# Mutating a minibinder against a DUF1795 domain-containing protein

Our target was a DUF1795 domain-containing protein from Sphingobacteriaceae.

Target sequence: MKELCFFIVLVLALGSHSSAQDKFDPVSWKAPYSLSLDGWGIERFPIPIDFAPEISYKGVEDVRFTTGWSNPQSDEYWSYAFLWYVEGVQKPDAKTIEKHLSMYFDGLLNRNIEKRALPKELIKKTRTELRKQPKPEGSDEATYTGTVEMVDYMGKKPMTLQATLHLRKPGTDHTIIFHQFSPQKRTAPVWGKLNGLWNTFVPIVDQ

Starting minibinder: MFRLEEVTAEEDEENGILRVELVLVNDDTGNKYYFEFTFPIDASLDAIRDVLSNMLAYRLDDDELDLAIDLL

Structure prediction before any mutation:
Amino acid sequence: MKELCFFIVLVLALGSHSSAQDKFDPVSWKAPYSLSLDGWGIERFPIPIDFAPEISYKGVEDVRFTTGWSNPQSDEYWSYAFLWYVEGVQKPDAKTIEKHLSMYFDGLLNRNIEKRALPKELIKKTRTELRKQPKPEGSDEATYTGTVEMVDYMGKKPMTLQATLHLRKPGTDHTIIFHQFSPQKRTAPVWGKLNGLWNTFVPIVDQ
Amino acid sequence: MFRLEEVTAEEDEENGILRVELVLVNDDTGNKYYFEFTFPIDASLDAIRDVLSNMLAYRLDDDELDLAIDLL
Repeated sequence: MKELCFFIVLVLALGSHSSAQDKFDPVSWKAPYSLSLDGWGIERFPIPIDFAPEISYKGVEDVRFTTGWSNPQSDEYWSYAFLWYVEGVQKPDAKTIEKHLSMYFDGLLNRNIEKRALPKELIKKTRTELRKQPKPEGSDEATYTGTVEMVDYMGKKPMTLQATLHLRKPGTDHTIIFHQFSPQKRTAPVWGKLNGLWNTFVPIVDQ
Repeated sequence: MFRLEEVTAEEDEENGILRVELVLVNDDTGNKYYFEFTFPIDASLDAIRDVLSNMLAYRLDDDELDLAIDLL
């Protein structure tokens, strides 16, 4: 009297794939490019960006923090870079990029208002002003420079970031937008570090 | 609402560094975030906590941050 349970297991939920099971895994993700890791704080997460979902790209944000990024006593305070590796052949103009960066930094600010008890008079919308360089730098399809007037929610004060953006198409159906930011003048040593980081970029081209 | 999914620390005595890796999940979206920071190998837990507090502040509350420190 032993029941031979044949597992004709018709667990039919098994035949469908779930988008929750396909969520981006930032631990195992292999970037289809090289960008230096040494000496940088690192963050990776998917796009659409949780704090700025209005930016309609799909892909990955790959971040590099200077060691002094969060230290208001450092010459590297708020100095960092991030790369958007996004699907499609994207051709944003300066106005589109200005809108995206304003959404980005407004989103970050909004996440910090309550947690850091920011005073109401500090809370202002981000204002981004960019110009396309007449001659793109290096292998860029386009290079943009300008400023991001935003709220330094760590130091609880207004801040203006100098910004450089590098647009590239690595020969696939993806677009790369590399962002460099610092409140420091462009002659400051931290810009050498940010530019040195970008100089380590090497695309891995699909066949 | 973020939660801490994983924290690891690896000592590299040859280079005198401590590598701290974290994985966070935004429960509202299911999105995962990877972080990696390096510290001097003899950094105090208070020094590490201060850096993580600023780097992760818009994501973790104090309880999740304390948990991360406890797991180091």

Every structure and binding effect you will meet here was computed, not measured.

## The third strand and the helix

Our first trial made two mutations in the binder's third strand, F35K and E36Q. Phe35 had rested against the target's Glu43, and Glu36 had paired its backbone with the target's Ile42. In our computational screen, the pair was predicted to weaken binding severely. Gln36 kept the pairing, and Lys35 even formed a salt bridge with Glu43, so the new charge probably could not make up for the lost ring. The starting design remained our baseline, the best design so far.

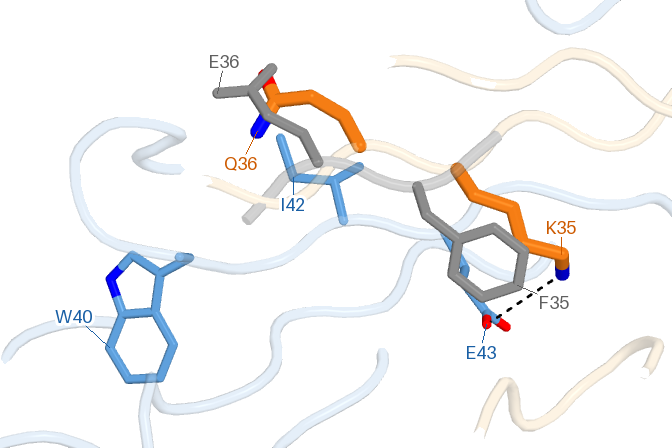
F35K and E36Q beside the target's Trp40, Ile42 and Glu43, with old side chains gray, new ones orange and target residues blue. Only one of the repeated predictions is pictured each time, with dashes for its possible hydrogen bonds; a bond that most other predictions lack is treated as absent in the text.

Next came E36Y, again opposite the target's Ile42, and A57W, where a helix alanine had grazed the target's Lys115 and Arg116. When these were modeled, the complex was greatly destabilized. Tyr36 preserved the backbone bond, but Trp57 lay against a different patch of the target, Phe45 and Asp50, while its backbone bonded to Glu43 and Arg111. The large indole may have forced a poorer arrangement.

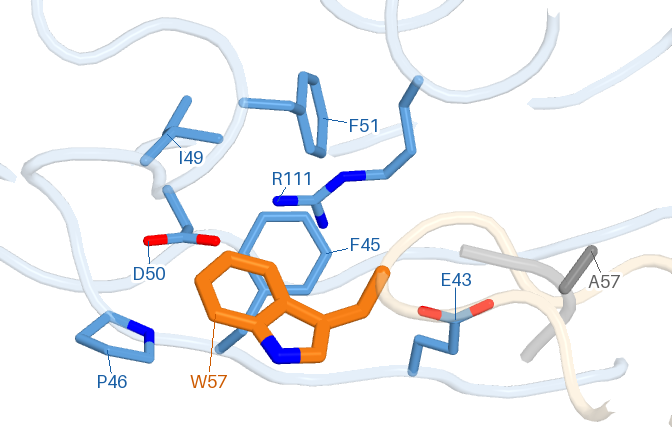
A57W near the target's Glu43, Phe45, Asp50 and Arg111, with the old binder laid onto the new pose.

Within the helix, we tried N54K and Y58W. Asn54 had touched the target's Ser70 and Met154, and Tyr58 its Arg111. Were the binder to take on both, the expected result would be little change in binding. Lys54 kept only Ser70, while Trp58 reached the target's Asn112 as well as Arg111. Perhaps a small loss offset a small gain; neither mutation was kept.

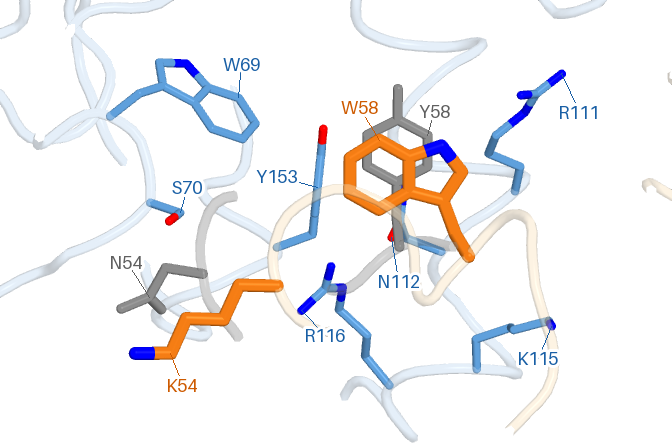
N54K and Y58W with the target's Ser70, Arg111 and Asn112.

## The outer strands and the rim

F2R and N26Y altered the binder's first two strands. Phe2 had only brushed the target's Asp50, whereas Asn26 had hydrogen-bonded to it. Our screen predicted weaker binding. The binder shifted, Tyr26 leaned on the target's Asp50 and Arg111 without that hydrogen bond, and Arg2 sat near the target's Lys115. Either the lost bond or the meeting of positive charges could explain the setback.

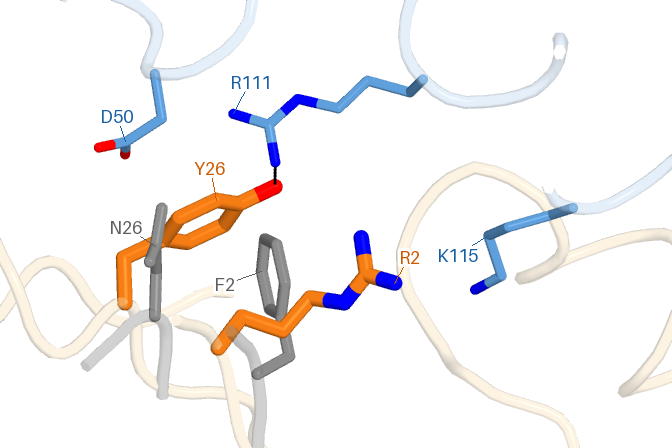
F2R and N26Y with the target's Asp50, Arg111 and Lys115.

At the rim, G30A changed a third-strand glycine that skimmed the target's Lys23, and D61L changed a loop aspartate that skimmed its Lys115. When we modeled them, the complex was essentially unaffected. Ala30 made no lasting contact and Leu61 stayed marginal, so both probably lay too far out to matter much. We kept the baseline.

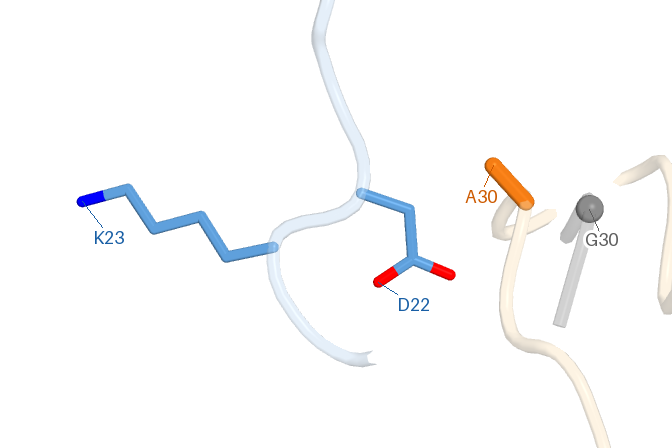
G30A beside the target's Asp22 and Lys23.

## The paired strands and their neighbors

Then we tested Y34E with R59M. The binder's Tyr34 had nestled among the target's Pro26, Val27, Ile42 and Arg44, pairing backbones with Arg44, while Arg59 in the helix had formed a salt bridge with the target's Glu43. Were the binder to adopt these, the predicted result would be a large loss of binding. No reliable pose emerged, leaving no new contacts to read. Putting a charge against a largely nonpolar patch was one plausible cause.

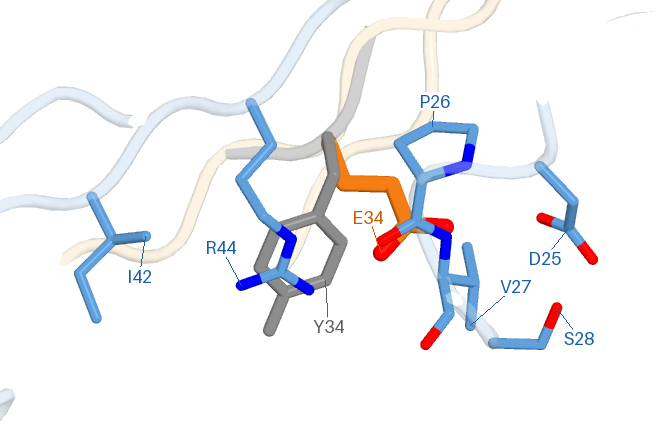
Y34E laid onto the earlier design's pose, near the target's Pro26, Val27, Ile42 and Arg44.

F35D and N54E introduced two acids, one where Phe35 had met the target's Glu43, the other where Asn54 had met its Ser70 and Met154. In the screen, they were predicted to weaken binding sharply. Again the binder could not be placed with confidence. Repulsion between Asp35 and Glu43 was a reasonable guess, though we had no contacts to support it.

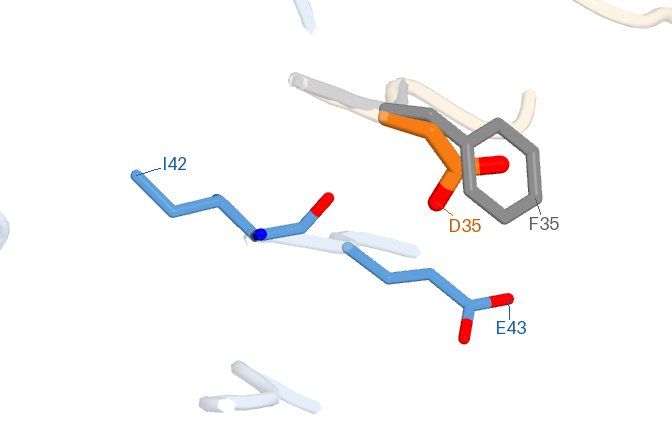
F35D laid onto the earlier design's pose, beside the target's Ile42 and Glu43.

The following trial combined Y33R and A57M. The binder's Tyr33 had lain against the target's Phe45 and Asp50 and hydrogen-bonded to the latter; Ala57 had just reached its Lys115 and Arg116. Once modeled, the complex was strongly destabilized. Arg33 kept Phe45 but traded Asp50 for a salt bridge with the target's Glu43. Met57 gained contact with Arg116 and a backbone bond to Lys115, which made the loss of the tyrosine's ring and hydroxyl the likelier problem.

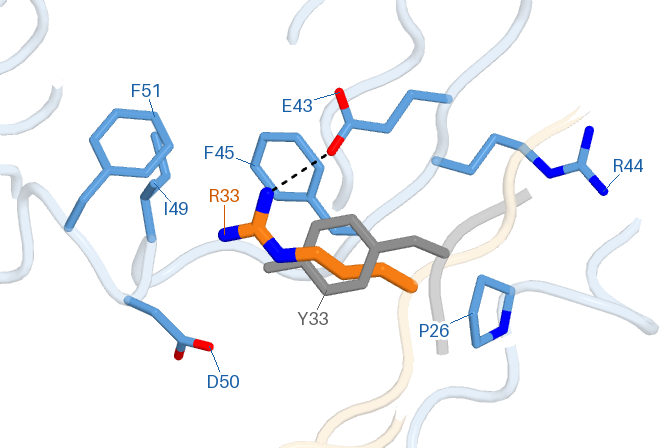
Y33R with the target's Glu43, Phe45 and Asp50.

Y34E then returned, replacing the ring that touched the target's Pro26, Val27, Ile42 and Arg44. Its partner was S53Y, at a helix serine that hardly reached the target's Arg116. With both in place, we would expect a loss of binding. Glu34 kept Pro26 and the backbone bond and formed a salt bridge with Arg44, but gave up Val27 and Ile42. Tyr53 remained peripheral, and the binder's Asn26 and Tyr33 lost their bonds to the target's Asp50. Once more, a salt bridge seemed a poor substitute for a ring.

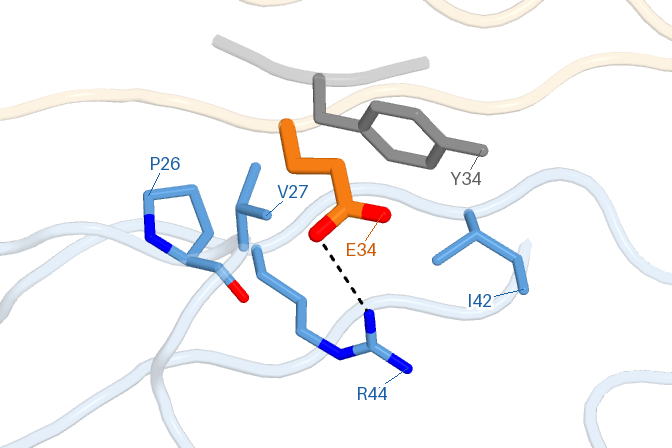
Y34E with the target's Pro26, Val27, Ile42 and Arg44.

Y34F removed the hydroxyl from that same tyrosine, and E36Q neutralized the glutamate opposite the target's Ile42. Our screen predicted that binding would stay about the same. Both backbone bonds survived, and Phe34 lost only the target's Val27, suggesting that the ring mattered more than the hydroxyl. The tolerance of Gln36 also pointed to F35K as the trouble in our first trial. The baseline stood.

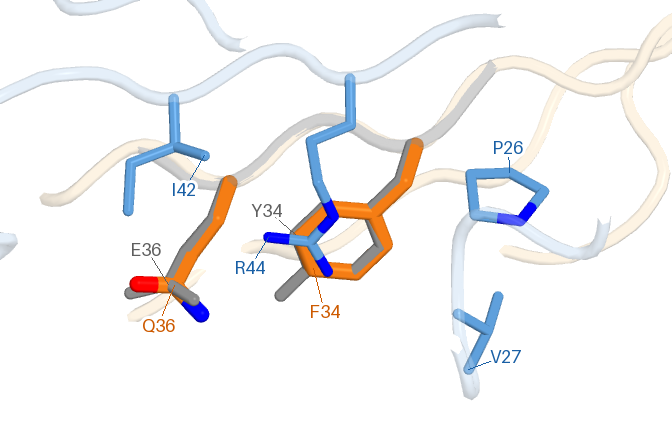
Y34F and E36Q facing the target's Pro26, Val27, Ile42 and Arg44.

At the same two positions, which had paired with the target's Arg44 and Ile42, we tried Y34T and E36L. When these were modeled, the complex was heavily destabilized, and no trustworthy pose appeared. Threonine generally suits a strand, but it may have been too small to cover the ring's patch. We could not separate its effect from the leucine's.

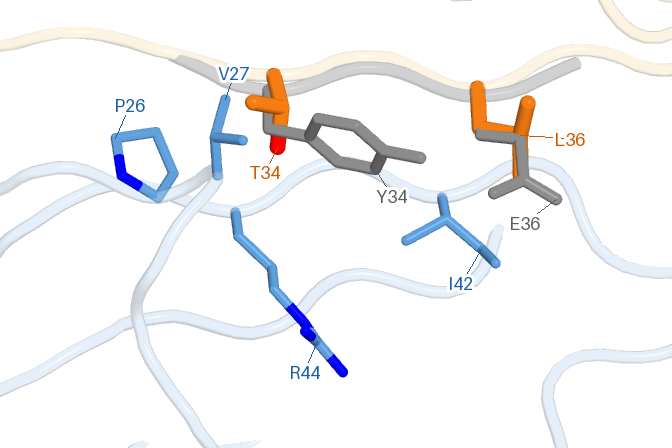
Y34T and E36L with the target's Pro26, Val27, Ile42 and Arg44.

## Across the strand and helix faces

Next were K32P and R59Y. Lys32, early in the third strand, had touched the target's Pro26, and Arg59 had held the salt bridge to its Glu43. Were the binder to take on this pair, the predicted result would be improved binding. In a shifted pose, Pro32 met the target's Phe24 and Pro26, Tyr59 hydrogen-bonded to its Glu43 and Arg111, and the backbones of binder residues 57 and 58 bonded to its Lys115. Proline plausibly suited those nonpolar rings, and a tyrosine hydroxyl can both donate and accept hydrogen bonds. Neither mutation could take sole credit, and both entered the new baseline.

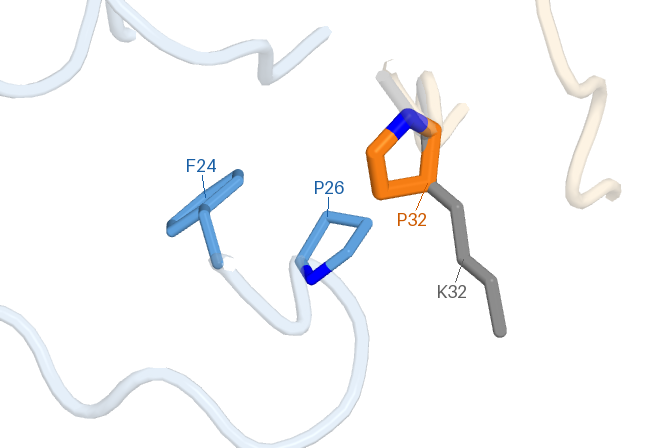
K32P beside the target's Phe24 and Pro26.

On that baseline we made Y33F and F37W. Tyr33 had contacted the target's Phe45 and bonded to its Asp50, while Phe37 had covered its Gly41. The screen predicted weaker binding. The binder moved, and Trp37 additionally reached the target's Phe65 and Thr67. Phe33 touched its Glu43 and Phe45 but left Asp50, and the binder's Thr29 and Asn31 lost contacts there too. The missing hydroxyl may have loosened that whole polar cluster.

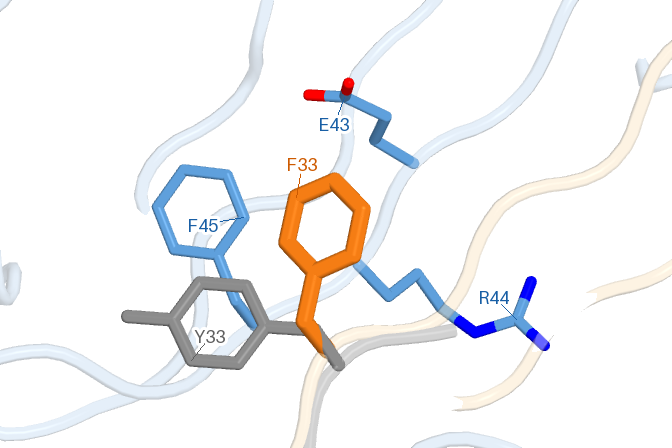
Y33F near the target's Glu43, Arg44 and Phe45, with the old binder laid onto the new pose.

M55R replaced a helix methionine lying against the target's Phe65 and Trp69, and L60F replaced a loop leucine at the edge of its Lys115. In the model, the complex was greatly destabilized. Arg55 still touched both rings and Phe60's backbone bonded to Lys115, but the pose changed, and binder residues 57 and 58 lost their bonds to that lysine. Taking a charged group out of water at this aromatic patch was probably costly.

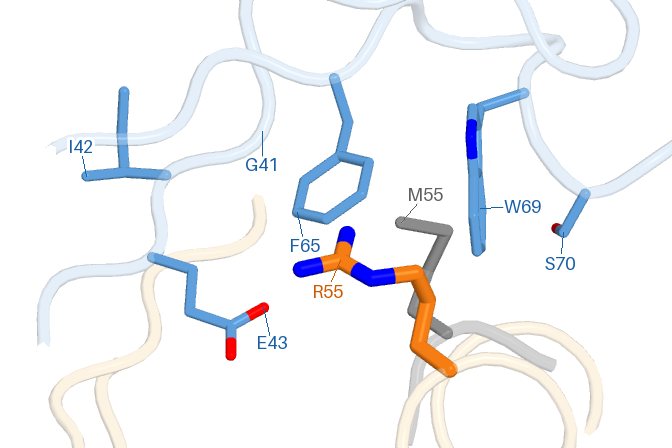
M55R with the target's Glu43, Phe65, Trp69 and Ser70.

F35A and F37E changed the phenylalanines that had rested on the target's Glu43 and Gly41. Were the binder to carry both, we would expect a large loss of binding. Ala35 and Glu37 scarcely reached the target, the pose shifted, and the binder's Tyr33 let go of the target's Asp50. Together, the two rings had apparently helped to seat the strand.

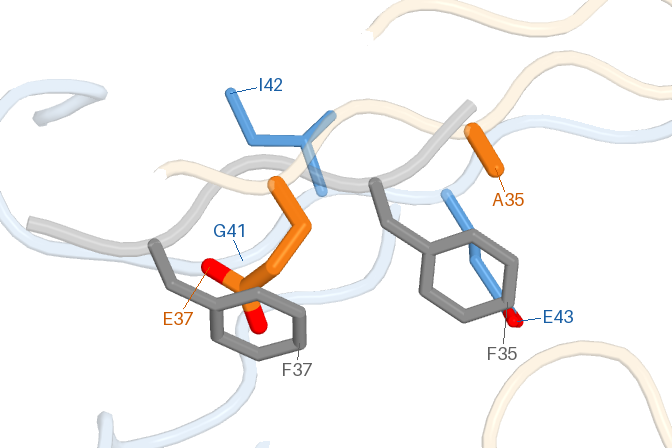
F35A and F37E opposite the target's Gly41, Ile42 and Glu43.

We then tried N26H, at the asparagine bonded to the target's Asp50, with F35Y, at the ring on its Glu43. In our screen, these were predicted to weaken binding greatly. His26 touched Asp50 without a hydrogen bond, while Tyr35 stayed on Glu43 and gained one. The lost bond or a partly buried hydroxyl might have contributed, but the contacts did not explain so large a drop.

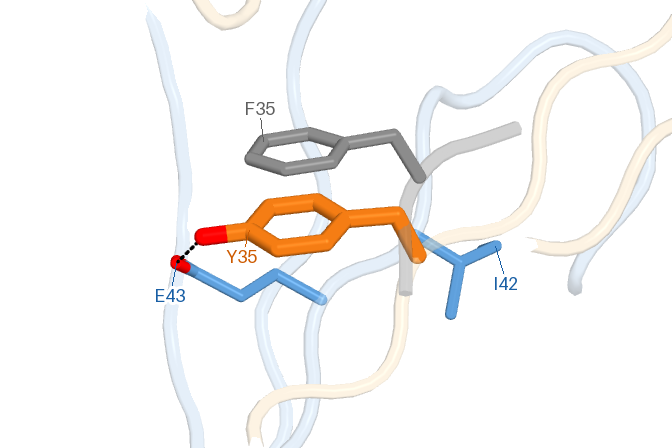
F35Y beside the target's Ile42 and Glu43.

Back in the helix came V51Y and A57F. Val51 had made no persistent contact, and Ala57 had bonded to the target's Lys115 through its backbone. When the pair was modeled, the complex was stabilized. Tyr51 hydrogen-bonded to the backbone of the target's Thr67, and Phe57 kept its bond while settling against the target's Lys115 and Arg116, whose long side chains can accommodate a ring. The pose shifted and the binder's Tyr58 lost its bond to Lys115, but the added reach seemed to outweigh that. Both mutations were kept, their separate shares unknown.

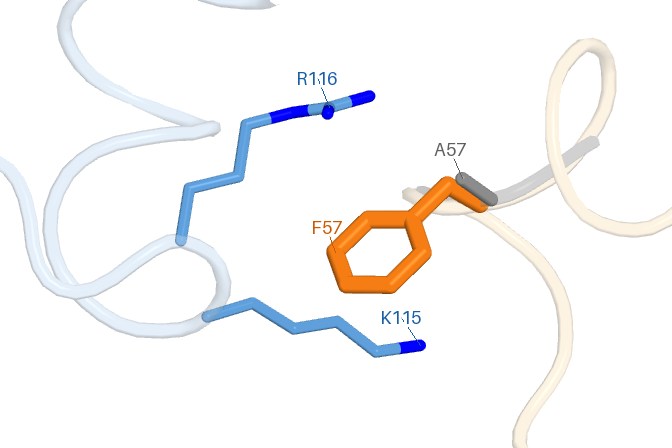
A57F with the target's Lys115 and Arg116.

## The whole interface

The best design overall carried K32P, V51Y, A57F and R59Y. It was predicted to bind far better than the start, through a confidently modeled interface.

Final sequence: MFRLEEVTAEEDEENGILRVELVLVNDDTGNPYYFEFTFPIDASLDAIRDYLSNMLFYYLDDDELDLAIDLL

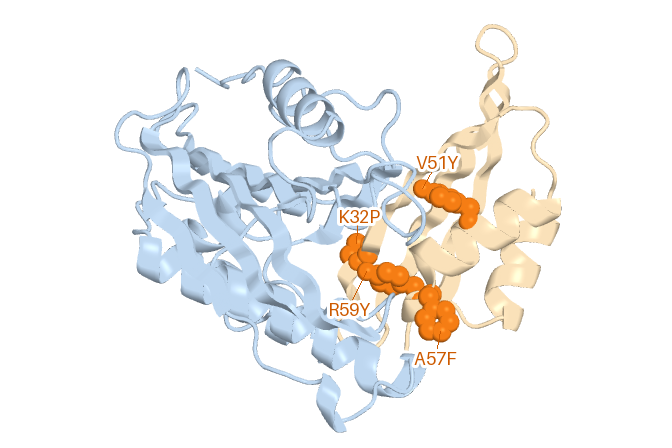
The final complex, with the target pale blue, the binder pale orange and side chains that differ from the start as orange spheres.

So what did this target want? The predictions favored a binder strand whose backbone paired at positions 34 and 36 with the target's Arg44 and Ile42. Along it, they favored proline at 32, tyrosine at 33, tyrosine or phenylalanine at 34, and phenylalanine at 35 and 37. Around the target's Asp50, they favored hydrogen-bond donors, supplied by the binder's Asn26, Thr29, Asn31 and Tyr33.

On the binder's helix, they favored nonpolar Met55 against the target's Phe65 and Trp69, Phe57 against its Lys115 and Arg116, and an aromatic residue at 58 against its Arg111. Tyrosines at 51 and 59 supplied hydrogen bonds to the target's Thr67, Glu43 and Arg111. Because mutations came in pairs, each single-position preference remained an inference.

The predictions argued against swapping the strand's rings for charged or small side chains, even when a salt bridge resulted. They also disfavored designs with arginine at 55, tryptophan at 57, or fewer hydrogen bonds to the target's Asp50.